# Reshaping an antibody Fv against a 6-phosphogluconate dehydrogenase domain

Our target is a bacterial 6-phosphogluconate dehydrogenase NADP-binding domain-containing protein.

Target: MAEEIAFLGLGSMGAAMATNLLKAGFPLTVYNRTASKAEPLRQQGATVAATPVEAVREATVVFTMVTDDKALEELLAPRAF

Starting heavy (HC) and light (LC) variable domains, each numbered sequentially: VH: QVQLVQSGAEVKKPGSSVKVSCKASGGRLSILKISWVRQAPGQGLEWMGWIFSLMGATNYAQKFQGRVIITADESSNTAYMELNSLKSEDTAVYYCAKHRVPVIDFFGGITPSAMDIWGQGTMVTVSS VL: DIVLTQTPLSLPVSLGDQASISCRSSQSLLDSNGNNYLHWYLQKPGQSPKLLIYKASNRASGVPDRFSGSGSGTDFTLKISRVEAEDLGVYFCSQDFGSSPSTFGAGTKLELK

Folding the sequences together gives this model.
Amino acid sequence: MAEEIAFLGLGSMGAAMATNLLKAGFPLTVYNRTASKAEPLRQQGATVAATPVEAVREATVVFTMVTDDKALEELLAPRAF
Amino acid sequence: QVQLVQSGAEVKKPGSSVKVSCKASGGRLSILKISWVRQAPGQGLEWMGWIFSLMGATNYAQKFQGRVIITADESSNTAYMELNSLKSEDTAVYYCAKHRVPVIDFFGGITPSAMDIWGQGTMVTVSS
Amino acid sequence: DIVLTQTPLSLPVSLGDQASISCRSSQSLLDSNGNNYLHWYLQKPGQSPKLLIYKASNRASGVPDRFSGSGSGTDFTLKISRVEAEDLGVYFCSQDFGSSPSTFGAGTKLELK
């Protein structure tokens, strides 16, 4: 079941923001290149996607919380949105 | 699927104001980016502004700055566009439209996206 | 503001014809990620606009594959490979590049000969 908000990138800032969205009552699908960083979000009720494409497939809003330009380009390859 | 249903046609005098509503169903308005676009009779389309309640953001076309107010009411799942100081050239059909998936970057920037679901339109006629 | 110039303004066709509509932008609509912020809409008589193509070449959900978009930067084209009666109406290109206001082309009326 896809969630309305997709959240890509769970570094320290990204994880904090994703947690705040969950606490505000917004169901999330999350993705992080390092899958273990997504587990705390799953424990809080997020759905964890295996790939960025899966995370955004049915999203209404996408957050991209990576700071590395190369990582961002890899996550947002053409046609993702 | 999201649907947008607008309030009915209005006839207004010059100098007055109009407030058009746009009720969303099939999705929460607060996470939708909603634009208002108008079309004068026999003319093309003109973007007026958008609201994105999740980000607490609005953006208005320069032409309408100071005359247009776009708001949203989460409890009624309804967006509003108010146009003040009406003139005859404001006679148009007014549409609300939701954008495709907005992307919010690390800096809070909102990437542009096309308008994929449109309301049915609201005719506003301004005449003396 | 970014000006979009559509040609032709009127395009008479017979059913089954191929149709081609041009949209030229006063500024490049290509961002650093390779996305072109140019979209195509169809407005049938008495109806709201309907999204056909977003980001130059991507078909919106439910849009038949006889519609295709192409182009980059300043020059964009919408093609209909075999015009059907339901395709008649006014086609608008639109841009929402950067922080500039969104704008629309003047429209191309696709109509029967």

Every structure and binding effect here is computed rather than measured, and would need checking by experiment.

## Trial 1: HC M to F at position 55, P to L at 102, I to R at 104

Our template, the best design so far, is the starting Fv; residues without HC or LC belong to the target. HC M55 touches F63, HC P102 touches V61, and HC I104 touches both. The latter two also make backbone hydrogen bonds to this target strand.

The variant underperforms badly in silico, with no reliable pose. Charge on a greasy strand is one suspect among three changes.

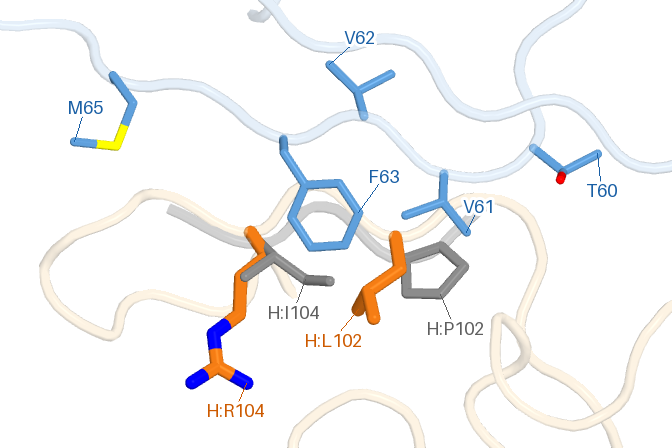
HC I to R at 104 and P to L at 102 near V61 and F63, with old side chains gray, new ones orange and target residues blue. In every panel, a dashed line is a polar contact in that particular model; some don't hold up in repeat predictions, and the text doesn't count them.

## Trial 2: HC D to Y at position 105

HC D105, in CDR-H3, only grazes T64 and M65. Tyrosine ranks far worse, and its placement is uncertain. Perhaps the small aspartate supports the loop's shape.

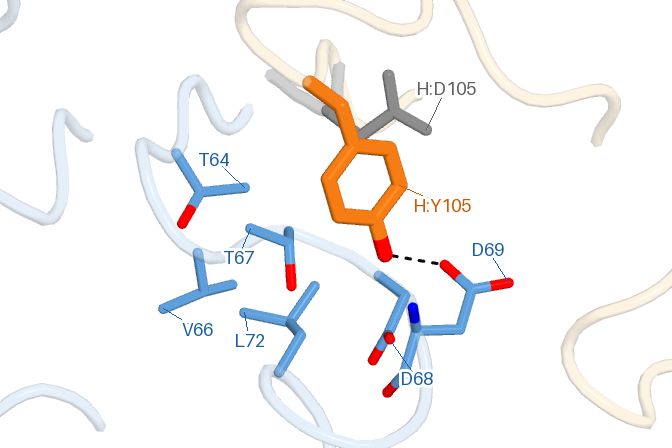
HC D to Y at 105 near T64 and V66.

## Trial 3: HC L to I at position 29, M to F at 55, D to G at 116

Of these, only HC M55 holds a steady contact, with F63. The trio ranks worse. Without a dependable pose, we cannot assign blame.

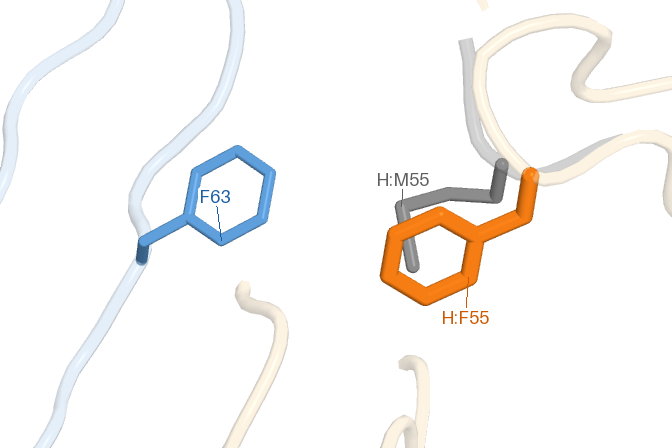
HC M to F at 55 beside F63.

## Trial 4: HC F to Y at position 106

HC F106 rests against M13 and M65, its backbone bonded to T64. Tyrosine outperforms it in silico and enters the template. It keeps those contacts and adds T67, which may help, though no hydroxyl hydrogen bond appears.

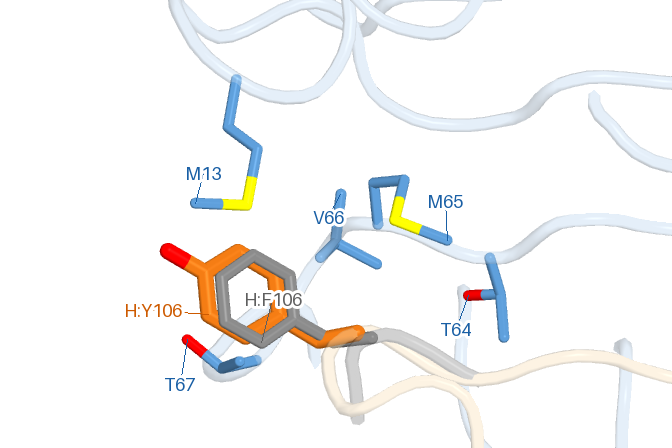
HC F to Y at 106 among M13, M65 and T67.

## Trial 5: HC I to F at position 104; LC Y to F at 37, Y to R at 54

HC I104 lies on F63, bonding to the V62 and T64 backbone. LC Y37 has no lasting contact, and framework residue LC Y54 brushes R79 and F81.

This combination ranks far worse and yields no trustworthy pose. Repulsion between LC R54 and R79 is one possibility.

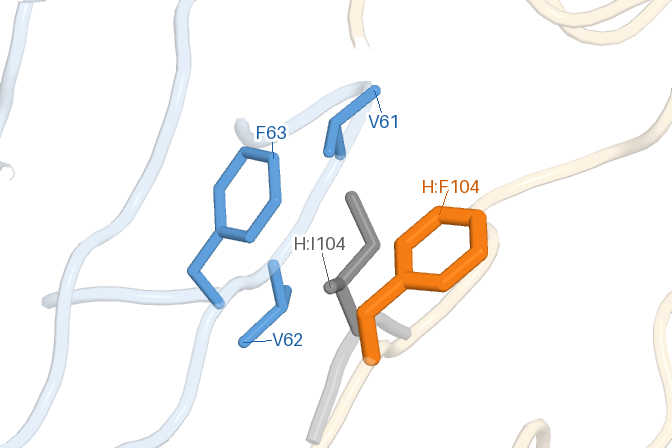
HC I to F at 104 beside V61 and F63.

## Trial 6: HC V to G at position 103, I to R at 104, Y to P at 106

HC V103 touches V62 and F81, while HC I104 and HC Y106 pair with the target's backbone.

The result is a far worse rank and a different pose. HC G103 bonds to the V62 backbone, HC R104 to those of V56 and A59, and HC P106 meets L76 and F81. Proline lacks an amide hydrogen and glycine adds flexibility, so the original pairing plausibly unravels.

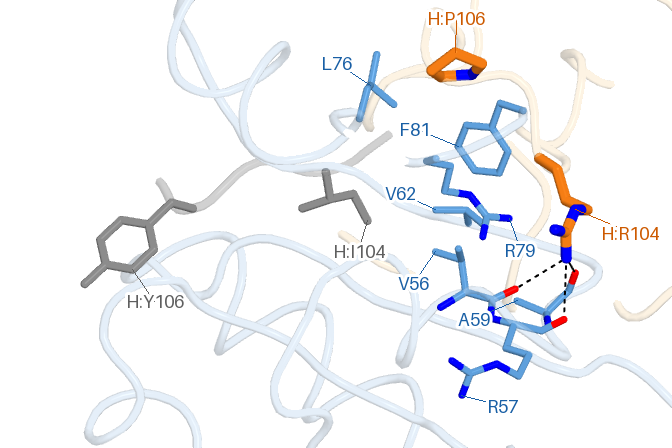
HC I to R at 104 and Y to P at 106 near V56, A59 and L76, with the old binder laid onto the new pose.

## Trial 7: HC F to L at position 52, L to T at 54

In CDR-H2, HC F52 covers V61, and HC L54 spans F26, V61 and F63. The pair underperforms heavily in silico, with no convincing pose. Smaller side chains probably leave this hydrophobic patch underfilled.

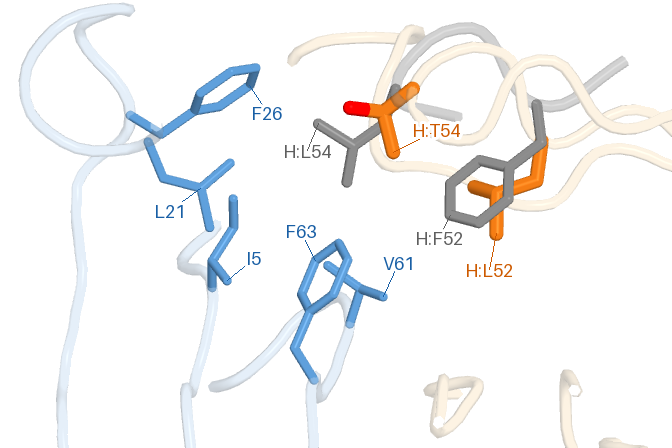
HC F to L at 52 and L to T at 54 near F26, V61 and F63.

## Trial 8: HC F to H at position 52

Now only the ring on V61 changes. Histidine ranks far worse, leaving the pose unresolved. A polar ring likely suits valine poorly.

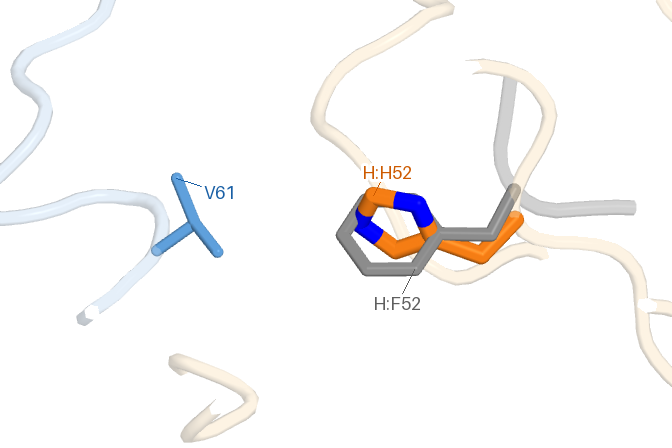
HC F to H at 52 beside V61.

## Trial 9: HC D to E at position 105, T to P at 111

HC D105 skims T64 and M65; HC T111 has no regular partner. The design ranks far worse and cannot be placed reliably. Either substitution might distort CDR-H3.

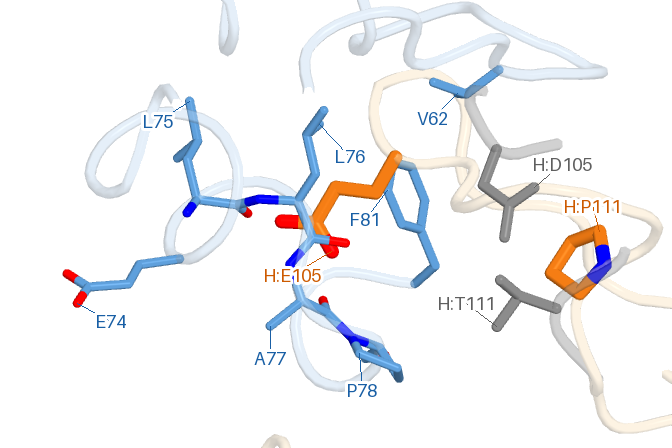
HC D to E at 105 and T to P at 111 near V62, L76 and P78, with the variant laid onto the earlier pose.

## Trial 10: HC V to Y at position 101; LC N to D at 35

HC V101 nestles among A59, T60, V61 and F81, and LC N35 touches P78. In silico, the variant underperforms severely, without a credible pose. Tyrosine may crowd that niche, though the added charge could also matter.

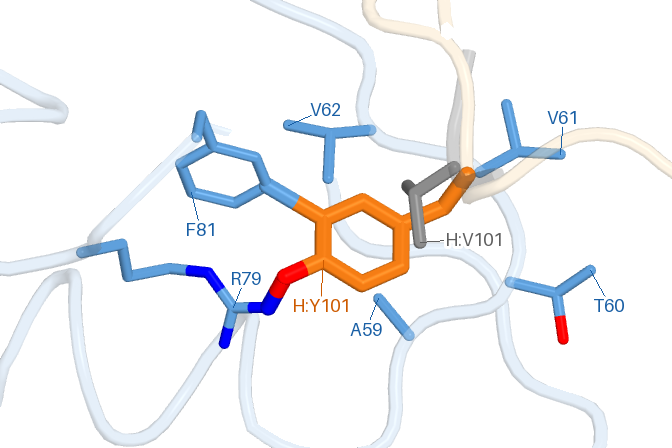
HC V to Y at 101 among A59, T60, V61 and F81.

## Trial 11: HC L to V at position 54; LC N to G at 35

HC L54 bridges F26, V61 and F63, while LC N35 meets P78. Trimming both ranks worse. HC I31 gains I5, but valine loses V61 and glycine scarcely reaches P78, so thinner packing is a likely cause.

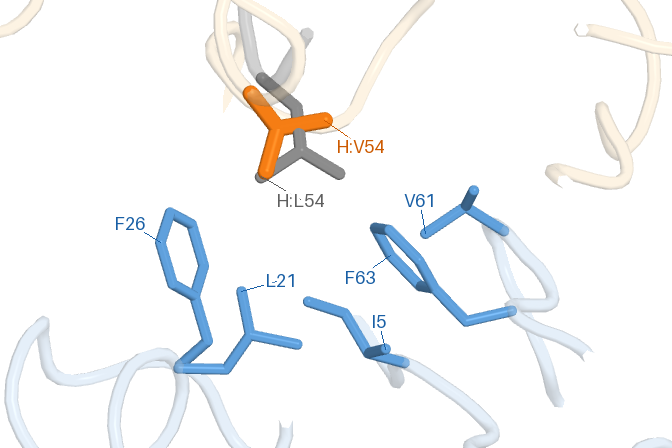
HC L to V at 54 near F26, V61 and F63.

## Trial 12: HC L to M at position 54

The same bridging leucine changes alone, and methionine underperforms in silico. It keeps V61 and F63 but loses F26, although HC I31 gains I5. Leucine's branched shape seems to fit better.

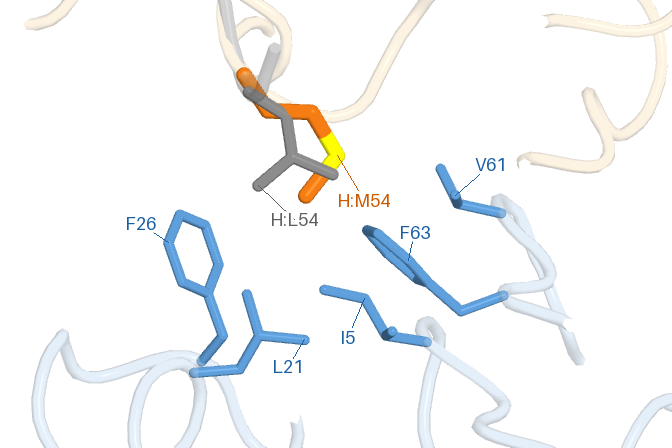
HC L to M at 54 near F26, V61 and F63.

## Trial 13: HC I to Y at position 104

HC I104 leans on F63 and bonds to V62 and T64. This substitution ranks worse, despite preserving all three. HC I31 and HC F52 gain contacts, but HC L54 loses V61 and HC V101 loses T60, suggesting the ring shifts its neighbors.

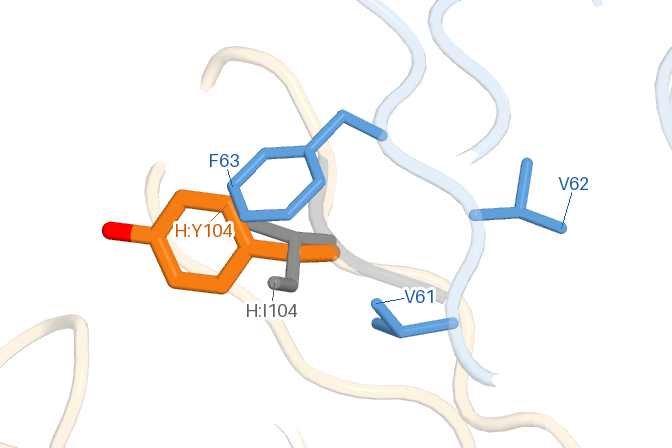
HC I to Y at 104 beside V61 and F63.

## Trial 14: HC K to L at position 33; LC Y to N at 37

Neither CDR1 residue consistently touches the target. The pair ranks better and joins the template. Both new residues also lack steady contacts. HC I31 gains I5, while HC L54, HC M55 and HC V101 lose V61, F63 and T60 respectively. These contacts do not explain the improvement.

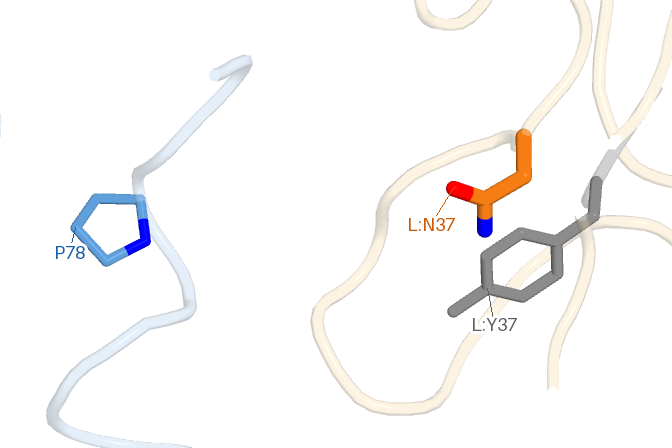
LC Y to N at 37 with P78.

## Trial 15: HC I to V at position 104

In this template, HC I104 touches V61 and F63. Valine ranks about level, so isoleucine stays. V61 contact goes, but F63 and both backbone bonds remain, which may be what counts here.

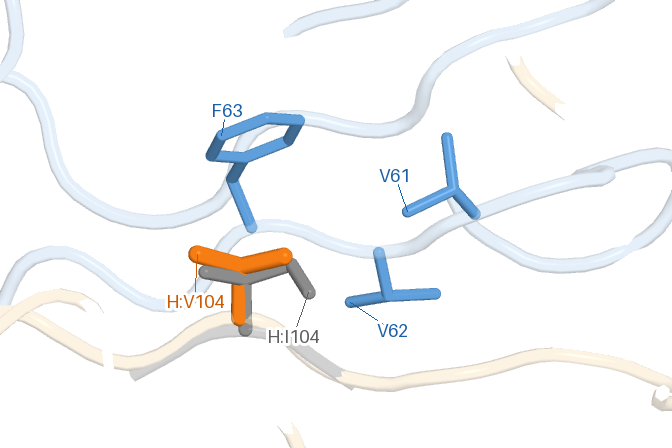
HC I to V at 104 beside V61 and F63.

## Trial 16: HC S to D at position 30, I to D at 31; LC Y to M at 54

HC S30 grazes F26, HC I31 contacts E3, I5, F26 and T60, and LC Y54 brushes A80 and F81. The set ranks far worse, with no dependable pose. Two carboxylates probably sit badly beside hydrophobic residues and acidic E3.

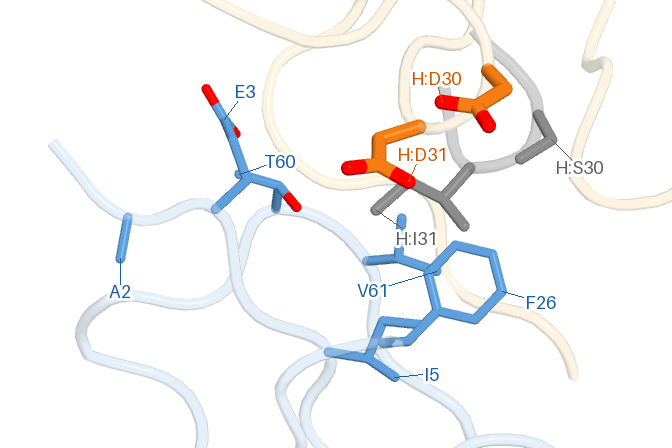
HC S to D at 30 and I to D at 31 near E3, I5 and F26.

## Trial 17: HC I to V at position 104, Y to F at 106; LC Y to F at 54

HC I104 covers V61 and F63, HC Y106 covers M13, M65 and T67, and LC Y54 skims A80 and F81.

The variant roughly ties, leaving the template unchanged. HC V104 drops V61 and LC F54 loses touch, but the backbone bonds hold. HC F106 reaches T67 too, so that contact does not require a hydroxyl.

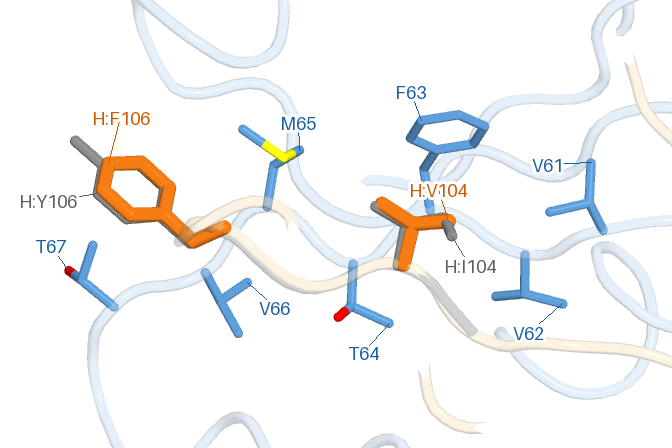
HC I to V at 104 and Y to F at 106 along F63, M65 and T67.

## Trial 18: HC V to I at position 103, I to Y at 104, S to D at 113

HC V103 touches F81, HC I104 touches V61 and F63, and HC S113 has no steady partner.

Together, these substitutions outperform the template in silico and are kept. HC I103 reaches T64, L76 and F81, HC Y104 retains F63 and its backbone bonds, and HC D113 makes no lasting contact. CDR-H2 gains packing on L21 and F63, though HC R28 loses a salt bridge to E3. Fuller hydrophobic packing may explain the gain, but no single substitution earns the credit: HC Y104 alone ranked worse in an earlier template.

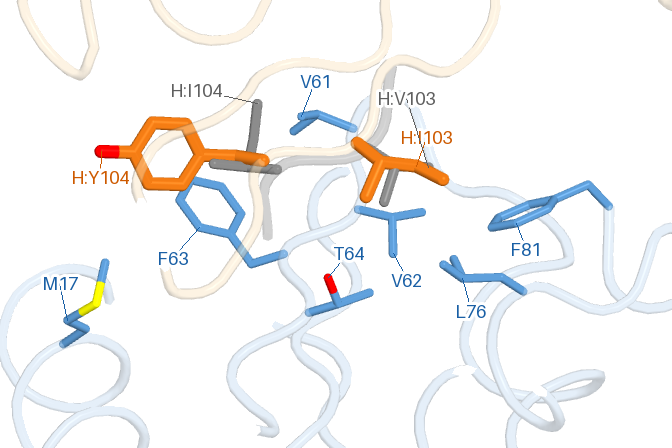
HC V to I at 103 and I to Y at 104 near F63, L76 and F81.

## What this target wants

The best design comes from trial 18 and ranks far better than the start, with a confidently predicted interface.

Final sequences: VH: QVQLVQSGAEVKKPGSSVKVSCKASGGRLSILLISWVRQAPGQGLEWMGWIFSLMGATNYAQKFQGRVIITADESSNTAYMELNSLKSEDTAVYYCAKHRVPIYDYFGGITPDAMDIWGQGTMVTVSS VL: DIVLTQTPLSLPVSLGDQASISCRSSQSLLDSNGNNNLHWYLQKPGQSPKLLIYKASNRASGVPDRFSGSGSGTDFTLKISRVEAEDLGVYFCSQDFGSSPSTFGAGTKLELK

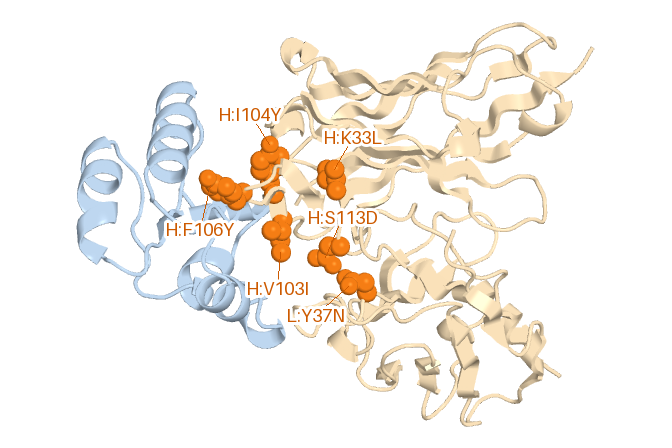
The final complex, target pale blue and binder pale orange, with side chains that differ from the start as orange spheres.

The predictions favor a CDR-H3 whose positions 102, 104 and 106 pair with the backbone of V62 and T64. Around that pairing, they favor compact HC V101, aliphatic HC I103 toward L76 and F81, and an aromatic at HC 106, preferably tyrosine, over M13 and M65. HC 104 accepts isoleucine, valine or, in a suitable context, tyrosine against F63.

Alongside, hydrophobic HC I31, HC F52, HC L54 and HC M55 cover the patch around F26, V61 and F63. Keep HC D105 despite its scant contacts. The predictions disfavor histidine at HC 52 and methionine at HC 54 and, on evidence from combined substitutions only, charge at HC 31 or 104, bulk at HC 101, and new glycine or proline in the pairing segment.